# Side-chain replacements in a helical minibinder against a DM2 domain-containing protein

The target was a DM2 domain-containing protein, and the sequence used may represent just one domain of it.

Target sequence: MAKTTTKSPAKDGAKSADKSTDAAAEKPAKGKKVAAPKAEGAKPNALQQPLKPSPELAAVVGEASLPRGEVVSKVWEYIKKHELQNPENKREILADDKLKKVFGKDKCTMFEMNKHLAAHLKSA

The site combined a helical surface, including target L47, R68, G69, V72, W76, K80, M110, F111 and N114, with a polar loop running from target Q85 to R91. The binder was a 63-residue minibinder that met this site with two helices.

Starting binder sequence: SLRKMMYRRNKRQDQRDLRAFQRMFRRTRAMGPSGANEARLADLHANMDSARINIAWWDEALQ

Co-folded model of the target and the binder:
């Protein structure tokens, strides 16, 4: 039984935002990117590793292998170009024919989209 | 206007999501390297990027 996750103070955060477990080892993430994801060189991390798109995703971003972040950016460029965001809720992506093949459905949130993108990427 | 009030509310929600993803990212990184943790970090980073992109769009819409 791992004790690390179940002790989240589910209820009383008002008291002190108490760091009773391991929050003390944090690096300041003050709305900026964390300085050290431990990717400094020893091994490729998942953010920098080139990933090959599936045939369905390649119709949107191309067949070239790309890092995960670049895939996300290219998909967002495609979404903007084709105006695929719901104008009343820009968190919702309304899939066109190509994105339907990636999402497997007509629409999803921008966060759900990222899960679909991950499923369509593999190590090159 | 009502439109700008709705945009500000939506921006705050995306900001809350961004902060939650950043916290999860720190926790997952602190658990140490593993294949599962690296995959989870990449997923969280993608969600943070999407939230940042939308926050920028709300900022443009609010100008």

All structures and effects on binding described here were computed, so treat them as presumably sensible estimates that were never measured. Each variant was made from, and compared with, the best design so far, which I call the template.

## N47I

N47I was far inferior to the starting template by the score. Binder N47, on helix 2, had rested against target F111 and hydrogen-bonded to target N114. With isoleucine there, the binder could not be placed reliably, so its new contacts were unknown. Losing the amide probably mattered, and a side chain that branches close to the backbone may also have been hard to fit.

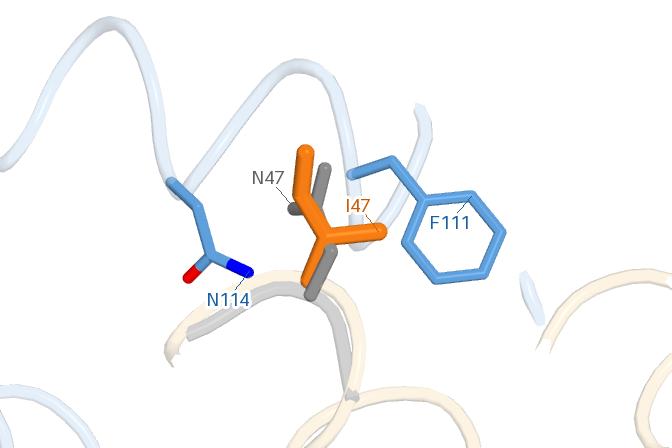
Binder N47I laid onto the earlier pose near target F111 and N114, with the old side chain gray, the new one orange and target residues blue. Here and below, any dashes link polar atoms that lie close in one sampled model; the description keeps to bonds found in a majority of the models.

## D14I

The score put D14I about level with the template, which stayed as it was. On binder helix 1, a salt bridge to target R91 gave way to a nonpolar contact with target M110. Binder S50 also lost its contact with that methionine, and binder N54 its hydrogen bond to target Q85. The new packing may have offset those losses.

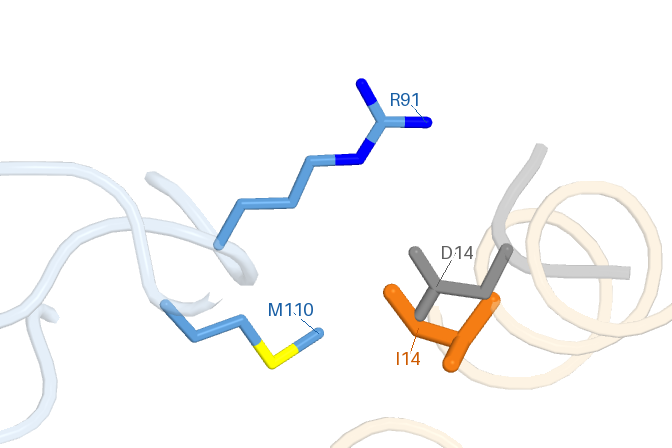
Binder D14I with target R91 and M110.

## D49I

D49I was superior by the score and became the template. The aspartate on binder helix 2 had no consistent partner, whereas isoleucine lay against target G69 and V72. Glycine leaves room on a helix surface, and next to a valine it plausibly makes a good seat for a hydrophobic side chain. The pose also shifted and binder F25 met target L47, so the gain may not have been purely local.

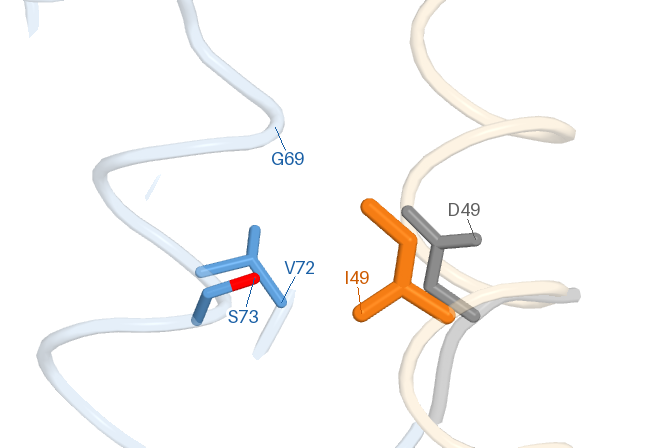
Binder D49I with target G69, V72 and S73.

## I49A

Trimming the same position to alanine gave an inferior variant by the score. Binder A49 only grazed target V72 and no longer reached target G69. This suggested that removing the original charge was not the whole benefit of isoleucine, and that its nonpolar bulk counted too. Binder I49 was kept.

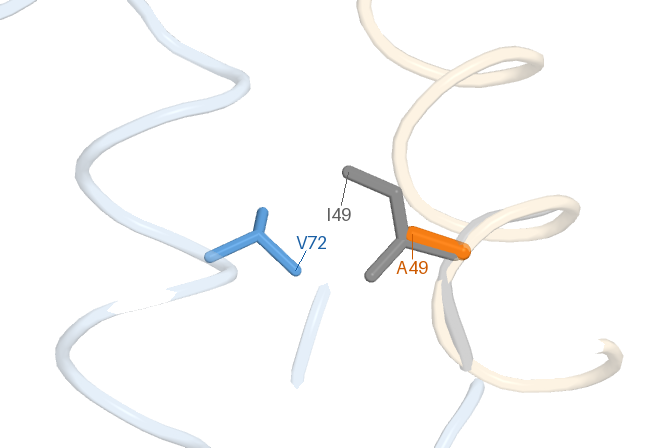
Binder I49A near target V72, with the old binder laid onto the new pose.

## A46R

By the score, A46R was far inferior. Binder A46, on helix 2, had sat against target N114 and hydrogen-bonded to it through its own backbone. The arginine variant yielded no trustworthy model of the complex. Where the main chain comes that close to the target, there is probably little room for a long, charged side chain.

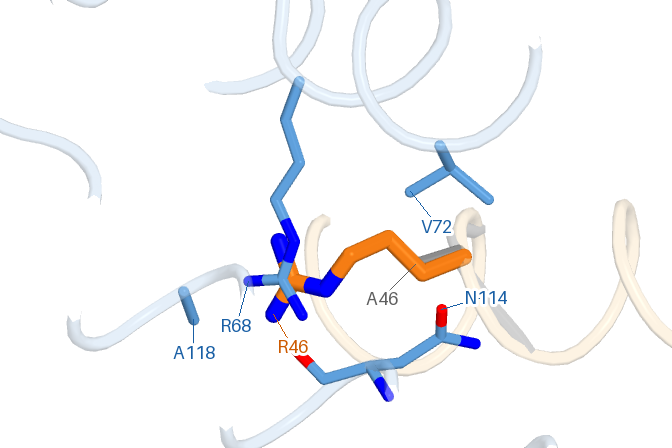
Binder A46R laid onto the earlier pose, with target R68, V72, N114 and A118.

## S50M

The S50M replacement proved far inferior by the score. Binder S50, on helix 2, had hydrogen-bonded to target W76 and N114 while nestling among target W76, M110 and F111. Methionine kept the packing but lost the hydrogen bonds, and binder A51 came away from target F111. The small hydroxyl apparently satisfied polar groups within an otherwise greasy patch, a job that extra hydrophobic bulk could not do.

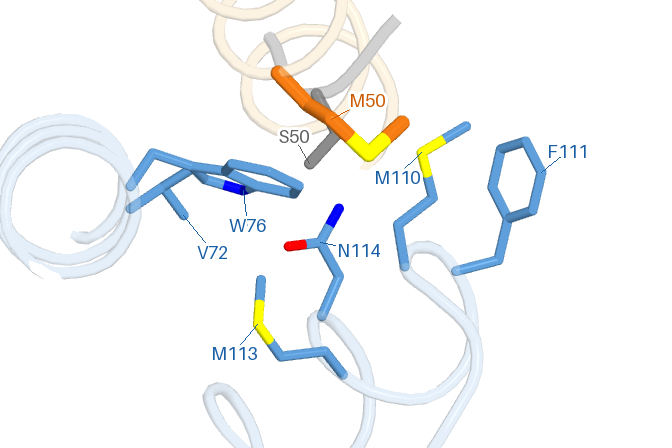
Binder S50M with target V72, W76, M110, F111, M113 and N114.

## L41K

L41K left the score essentially unchanged and was not carried forward. Leucine and lysine at this helix 2 position both merely brushed target L47. With so little contact, there was presumably neither much packing to lose nor much cost to adding a charge.

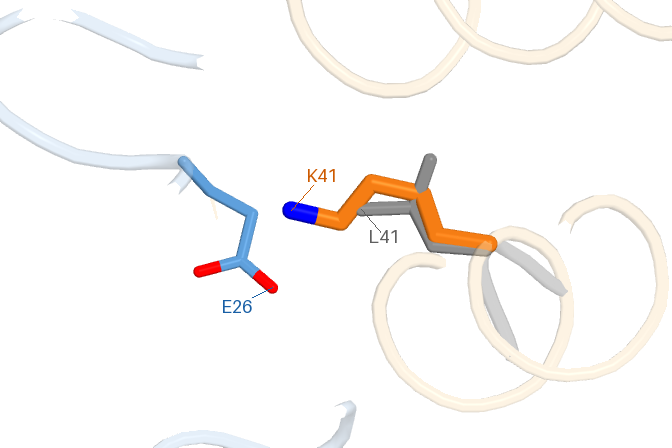
Binder L41K and target E26, with the old binder laid onto the new pose.

## N47L

Leucine in place of binder N47 was inferior by the score. It lay against target F111 and N114 but could not make the asparagine's hydrogen bond. Binder A46 also lost both its packing and its backbone hydrogen bond with target N114, and binder D17 lost touch with target F111.

Leucine did less harm than isoleucine had, perhaps because it branches farther from the backbone, though the templates differed. Both results pointed to a preference for the polar amide.

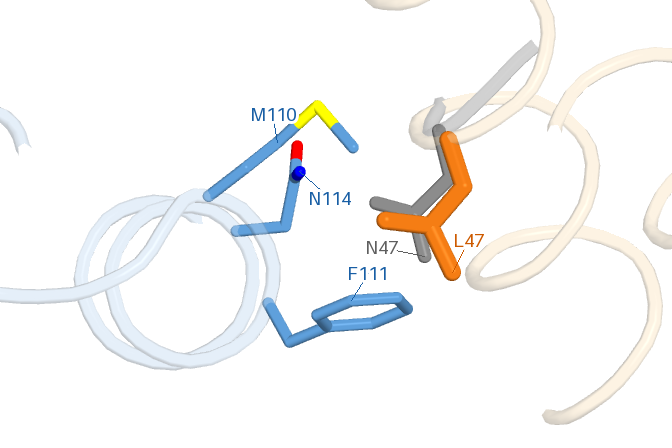
Binder N47L near target M110, F111 and N114, with the old binder laid onto the new pose.

## A51W

A51W roughly tied with the template by the score, so alanine stayed. Binder A51 had contacted target F111, and tryptophan extended that contact to target M110. Meanwhile binder D17 parted from target F111, and binder S50 from target M110. The large ring seemed to fit by taking over surface that other binder residues had already covered.

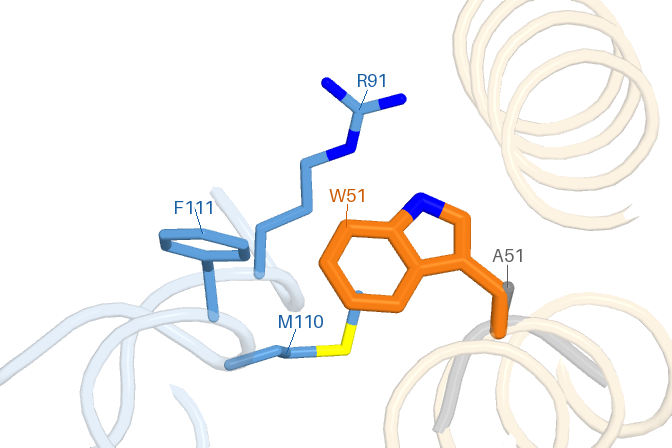
Binder A51W near target R91, M110 and F111, with the old binder laid onto the new pose.

## Q13E

Q13E was neither superior nor inferior by the score and was set aside. Both side chains, on binder helix 1, made only glancing contact with target R91. Glutamate can pair with arginine, but no salt bridge appeared here. Binder A51 lost its contact with target F111 at no evident cost.

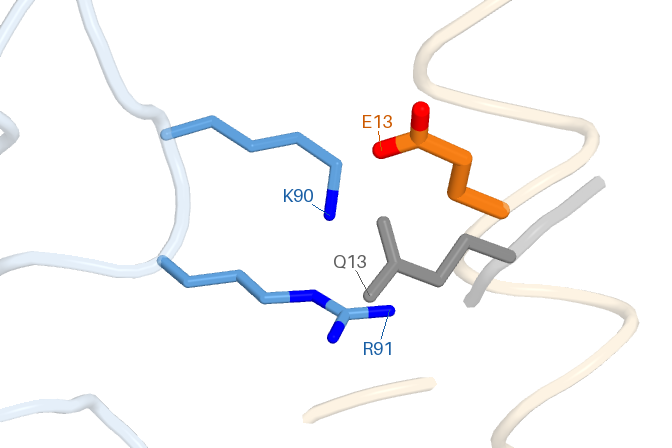
Binder Q13E with target K90 and R91.

## W57N

W57N was far superior by the score and joined D49I in the template. Near the end of binder helix 2, tryptophan had leaned on target W76, K80 and Q85. Asparagine instead hydrogen-bonded to target K80 and Q85, while elsewhere binder D17 lost contact with target F111.

Lysine and glutamine make this edge of the site polar, and a compact amide probably matched it better than a bulky ring did. The larger side chain was not the better one here, even with a target tryptophan nearby.

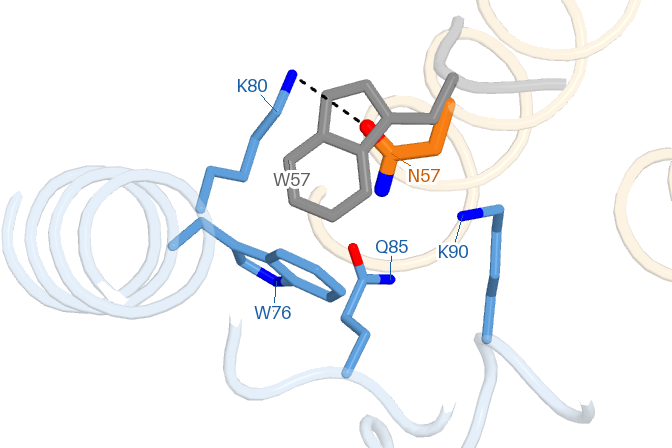
Binder W57N near target W76, K80, Q85 and K90, with the old binder laid onto the new pose.

## I53R

With I53R the score hardly moved, and isoleucine was retained. Binder I53, on helix 2, had rested on target W76. Arginine preserved that contact and added a salt bridge to target E77. Exposed ion pairs often give little net benefit because both charges must shed water, which may explain the tie.

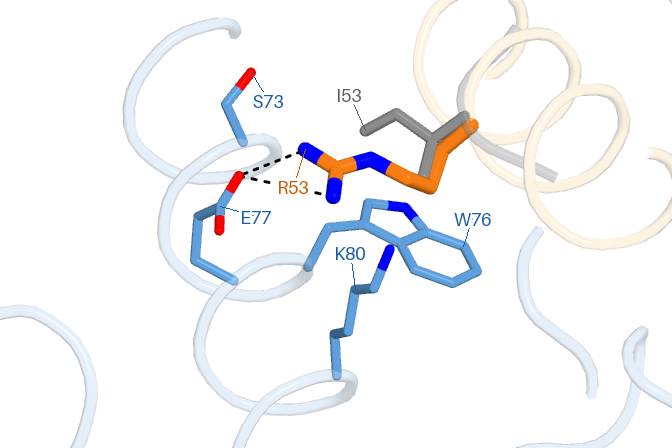
Binder I53R with target S73, W76, E77 and K80.

## S50K

Lysine at binder position 50 was far inferior by the score. Serine had hydrogen-bonded to target W76 and N114, but with lysine no dependable arrangement of the complex emerged. As with methionine, a long side chain probably could not stand in for the hydroxyl, and burying a charge beside target M110 and F111 may have added to the cost.

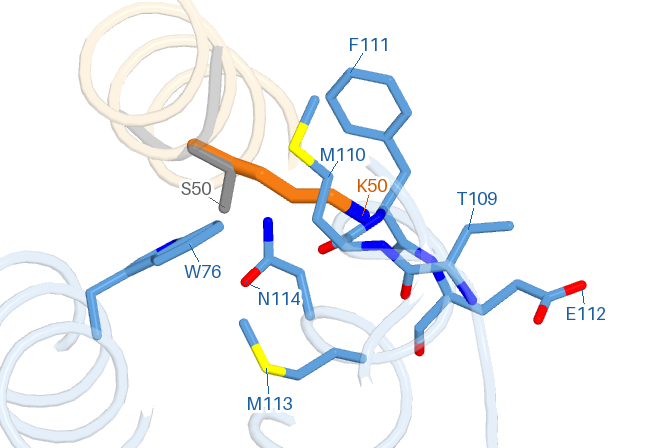
Binder S50K laid onto the earlier pose, with target residues including W76, M110, F111 and N114.

## R29K

R29K was on a par with the template by the score and was not adopted. Neither residue at this position on binder helix 1 kept up any contact with the target. A replacement that conserved the charge and had no partner presumably left little to change.

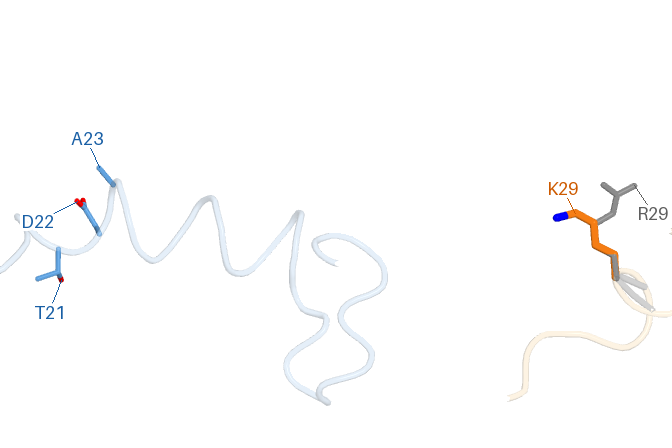
Binder R29K with target T21, D22 and A23.

## Q13E on the W57N template

Repeated on the template that now carried W57N, Q13E again came out about even by the score. Glutamine and glutamate alike only skimmed target R91, so glutamine stayed. Simply placing an opposite charge in the neighborhood seemed insufficient to improve predicted binding.

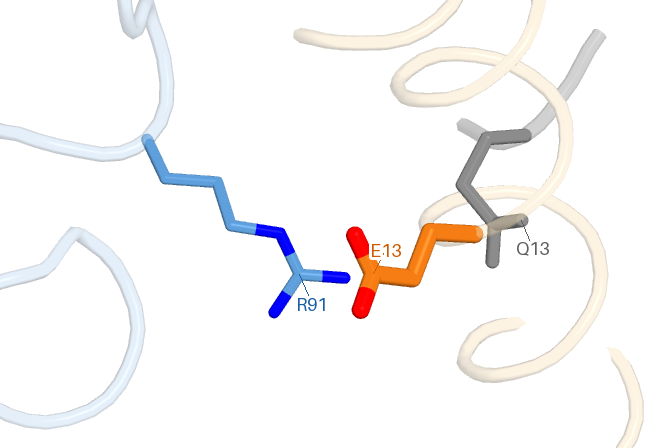
Binder Q13E with target R91.

## W58L

The W58L variant was superior by the score and became the template. Leucine, like tryptophan, lay against target K90, so the changes in contacts were elsewhere. On helix 1, binder Y7 gained a hydrogen bond to the backbone of target P87 and a contact with target K90, and binder N10 hydrogen-bonded to the backbone of that lysine.

In exchange, binder S50 lost its packing with target F111, binder N54 its packing with target K90, and binder N57 its hydrogen bond to target K80. The smaller side chain may have let helix 1 settle against the target loop, outweighing those losses.

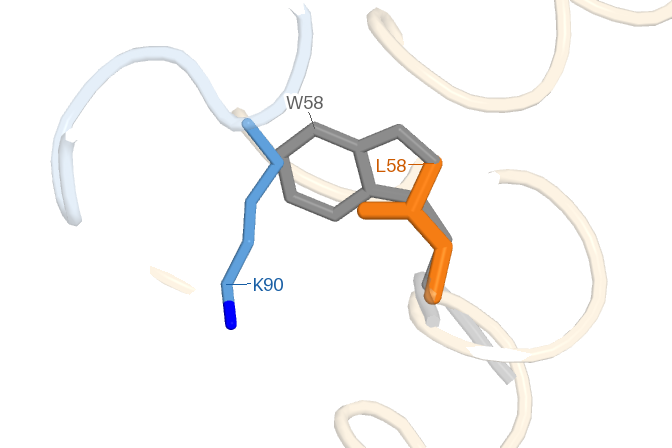
Binder W58L near target K90, with the old binder laid onto the new pose.

## I53P

I53P came out far inferior by the score. Proline still touched target W76, and binder N57 even regained its hydrogen bond to target K80, so the contacts did not explain the drop. The likely cause was strain in binder helix 2, since proline lacks the backbone NH that helical hydrogen bonding requires.

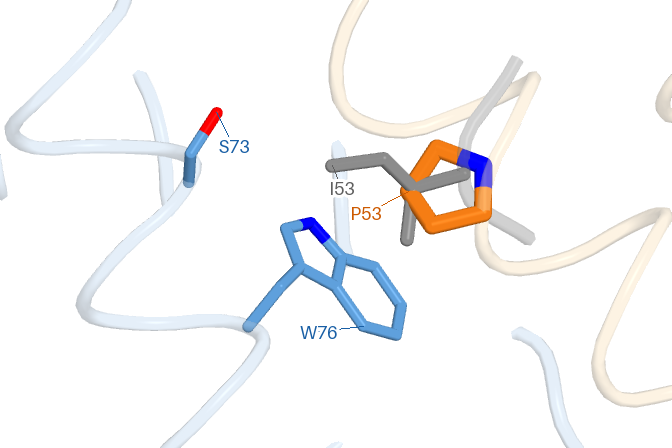
Binder I53P with target S73 and W76.

## I53L

By the score, I53L was comparable to the template, which kept isoleucine. Leucine covered target W76 as isoleucine had. Taken with arginine and proline, this suggested that the position accepted different side chains provided they reached the ring and were compatible with a helix.

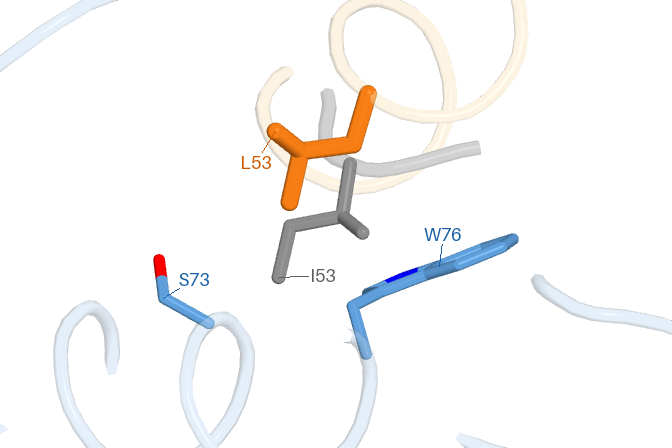
Binder I53L with target S73 and W76.

## E38Q

E38Q made no appreciable difference to the score and was not kept. Binder E38, on helix 2, had only lightly touched target P44 and A46. Glutamine made similarly faint contact along target K43 to A46, so the negative charge appeared to contribute little at this margin of the site.

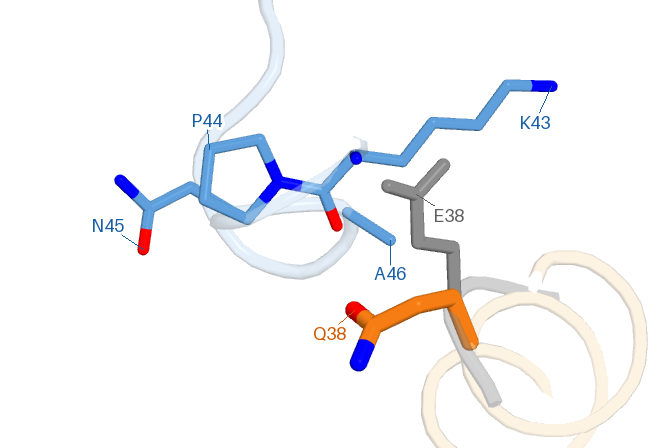
Binder E38Q with target K43, P44, N45 and A46.

## The resulting design: D49I, W57N and W58L

The best design overall carried D49I, W57N and W58L. It was far superior to the start by the score, and its interface was predicted with confidence.

Final binder sequence: SLRKMMYRRNKRQDQRDLRAFQRMFRRTRAMGPSGANEARLADLHANMISARINIANLDEALQ

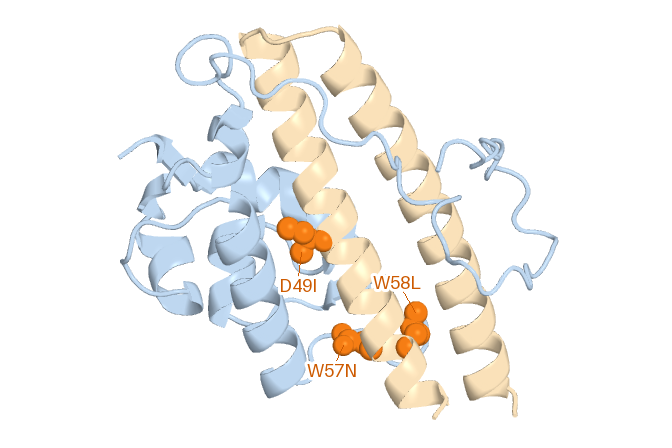
The whole final complex, with the target pale blue, the binder pale orange and the side chains changed by D49I, W57N and W58L as orange spheres.

## What this target wanted from a binder

The predictions favored a compact center on binder helix 2. Binder A46, N47 and S50 all hydrogen-bonded to target N114, and the serine also to target W76. Beside this center, they favored a substantial hydrophobic residue at binder position 49, against target G69 and V72, and a helix-compatible side chain at position 53, over target W76.

Toward the target's polar loop, smaller residues were preferred to tryptophan: an amide at binder position 57, facing target Q85, and leucine at 58, beside target K90. In the final model, binder Y7, N10 and N54 hydrogen-bonded to that loop's backbone, binder F21 and F25 covered target F111 and L47, and binder D17, D43 and E60 paired with target R91, R68 and K80, respectively. None of these supporting residues was varied, so their individual importance remained unknown.

The replacements tried at binder positions 13, 14, 29, 38, 41 and 51 made little difference. What the predictions disfavored was a long side chain at binder position 46 or 50, a branched hydrophobic residue in place of the amide at 47, a cut back to alanine at 49, and proline at 53.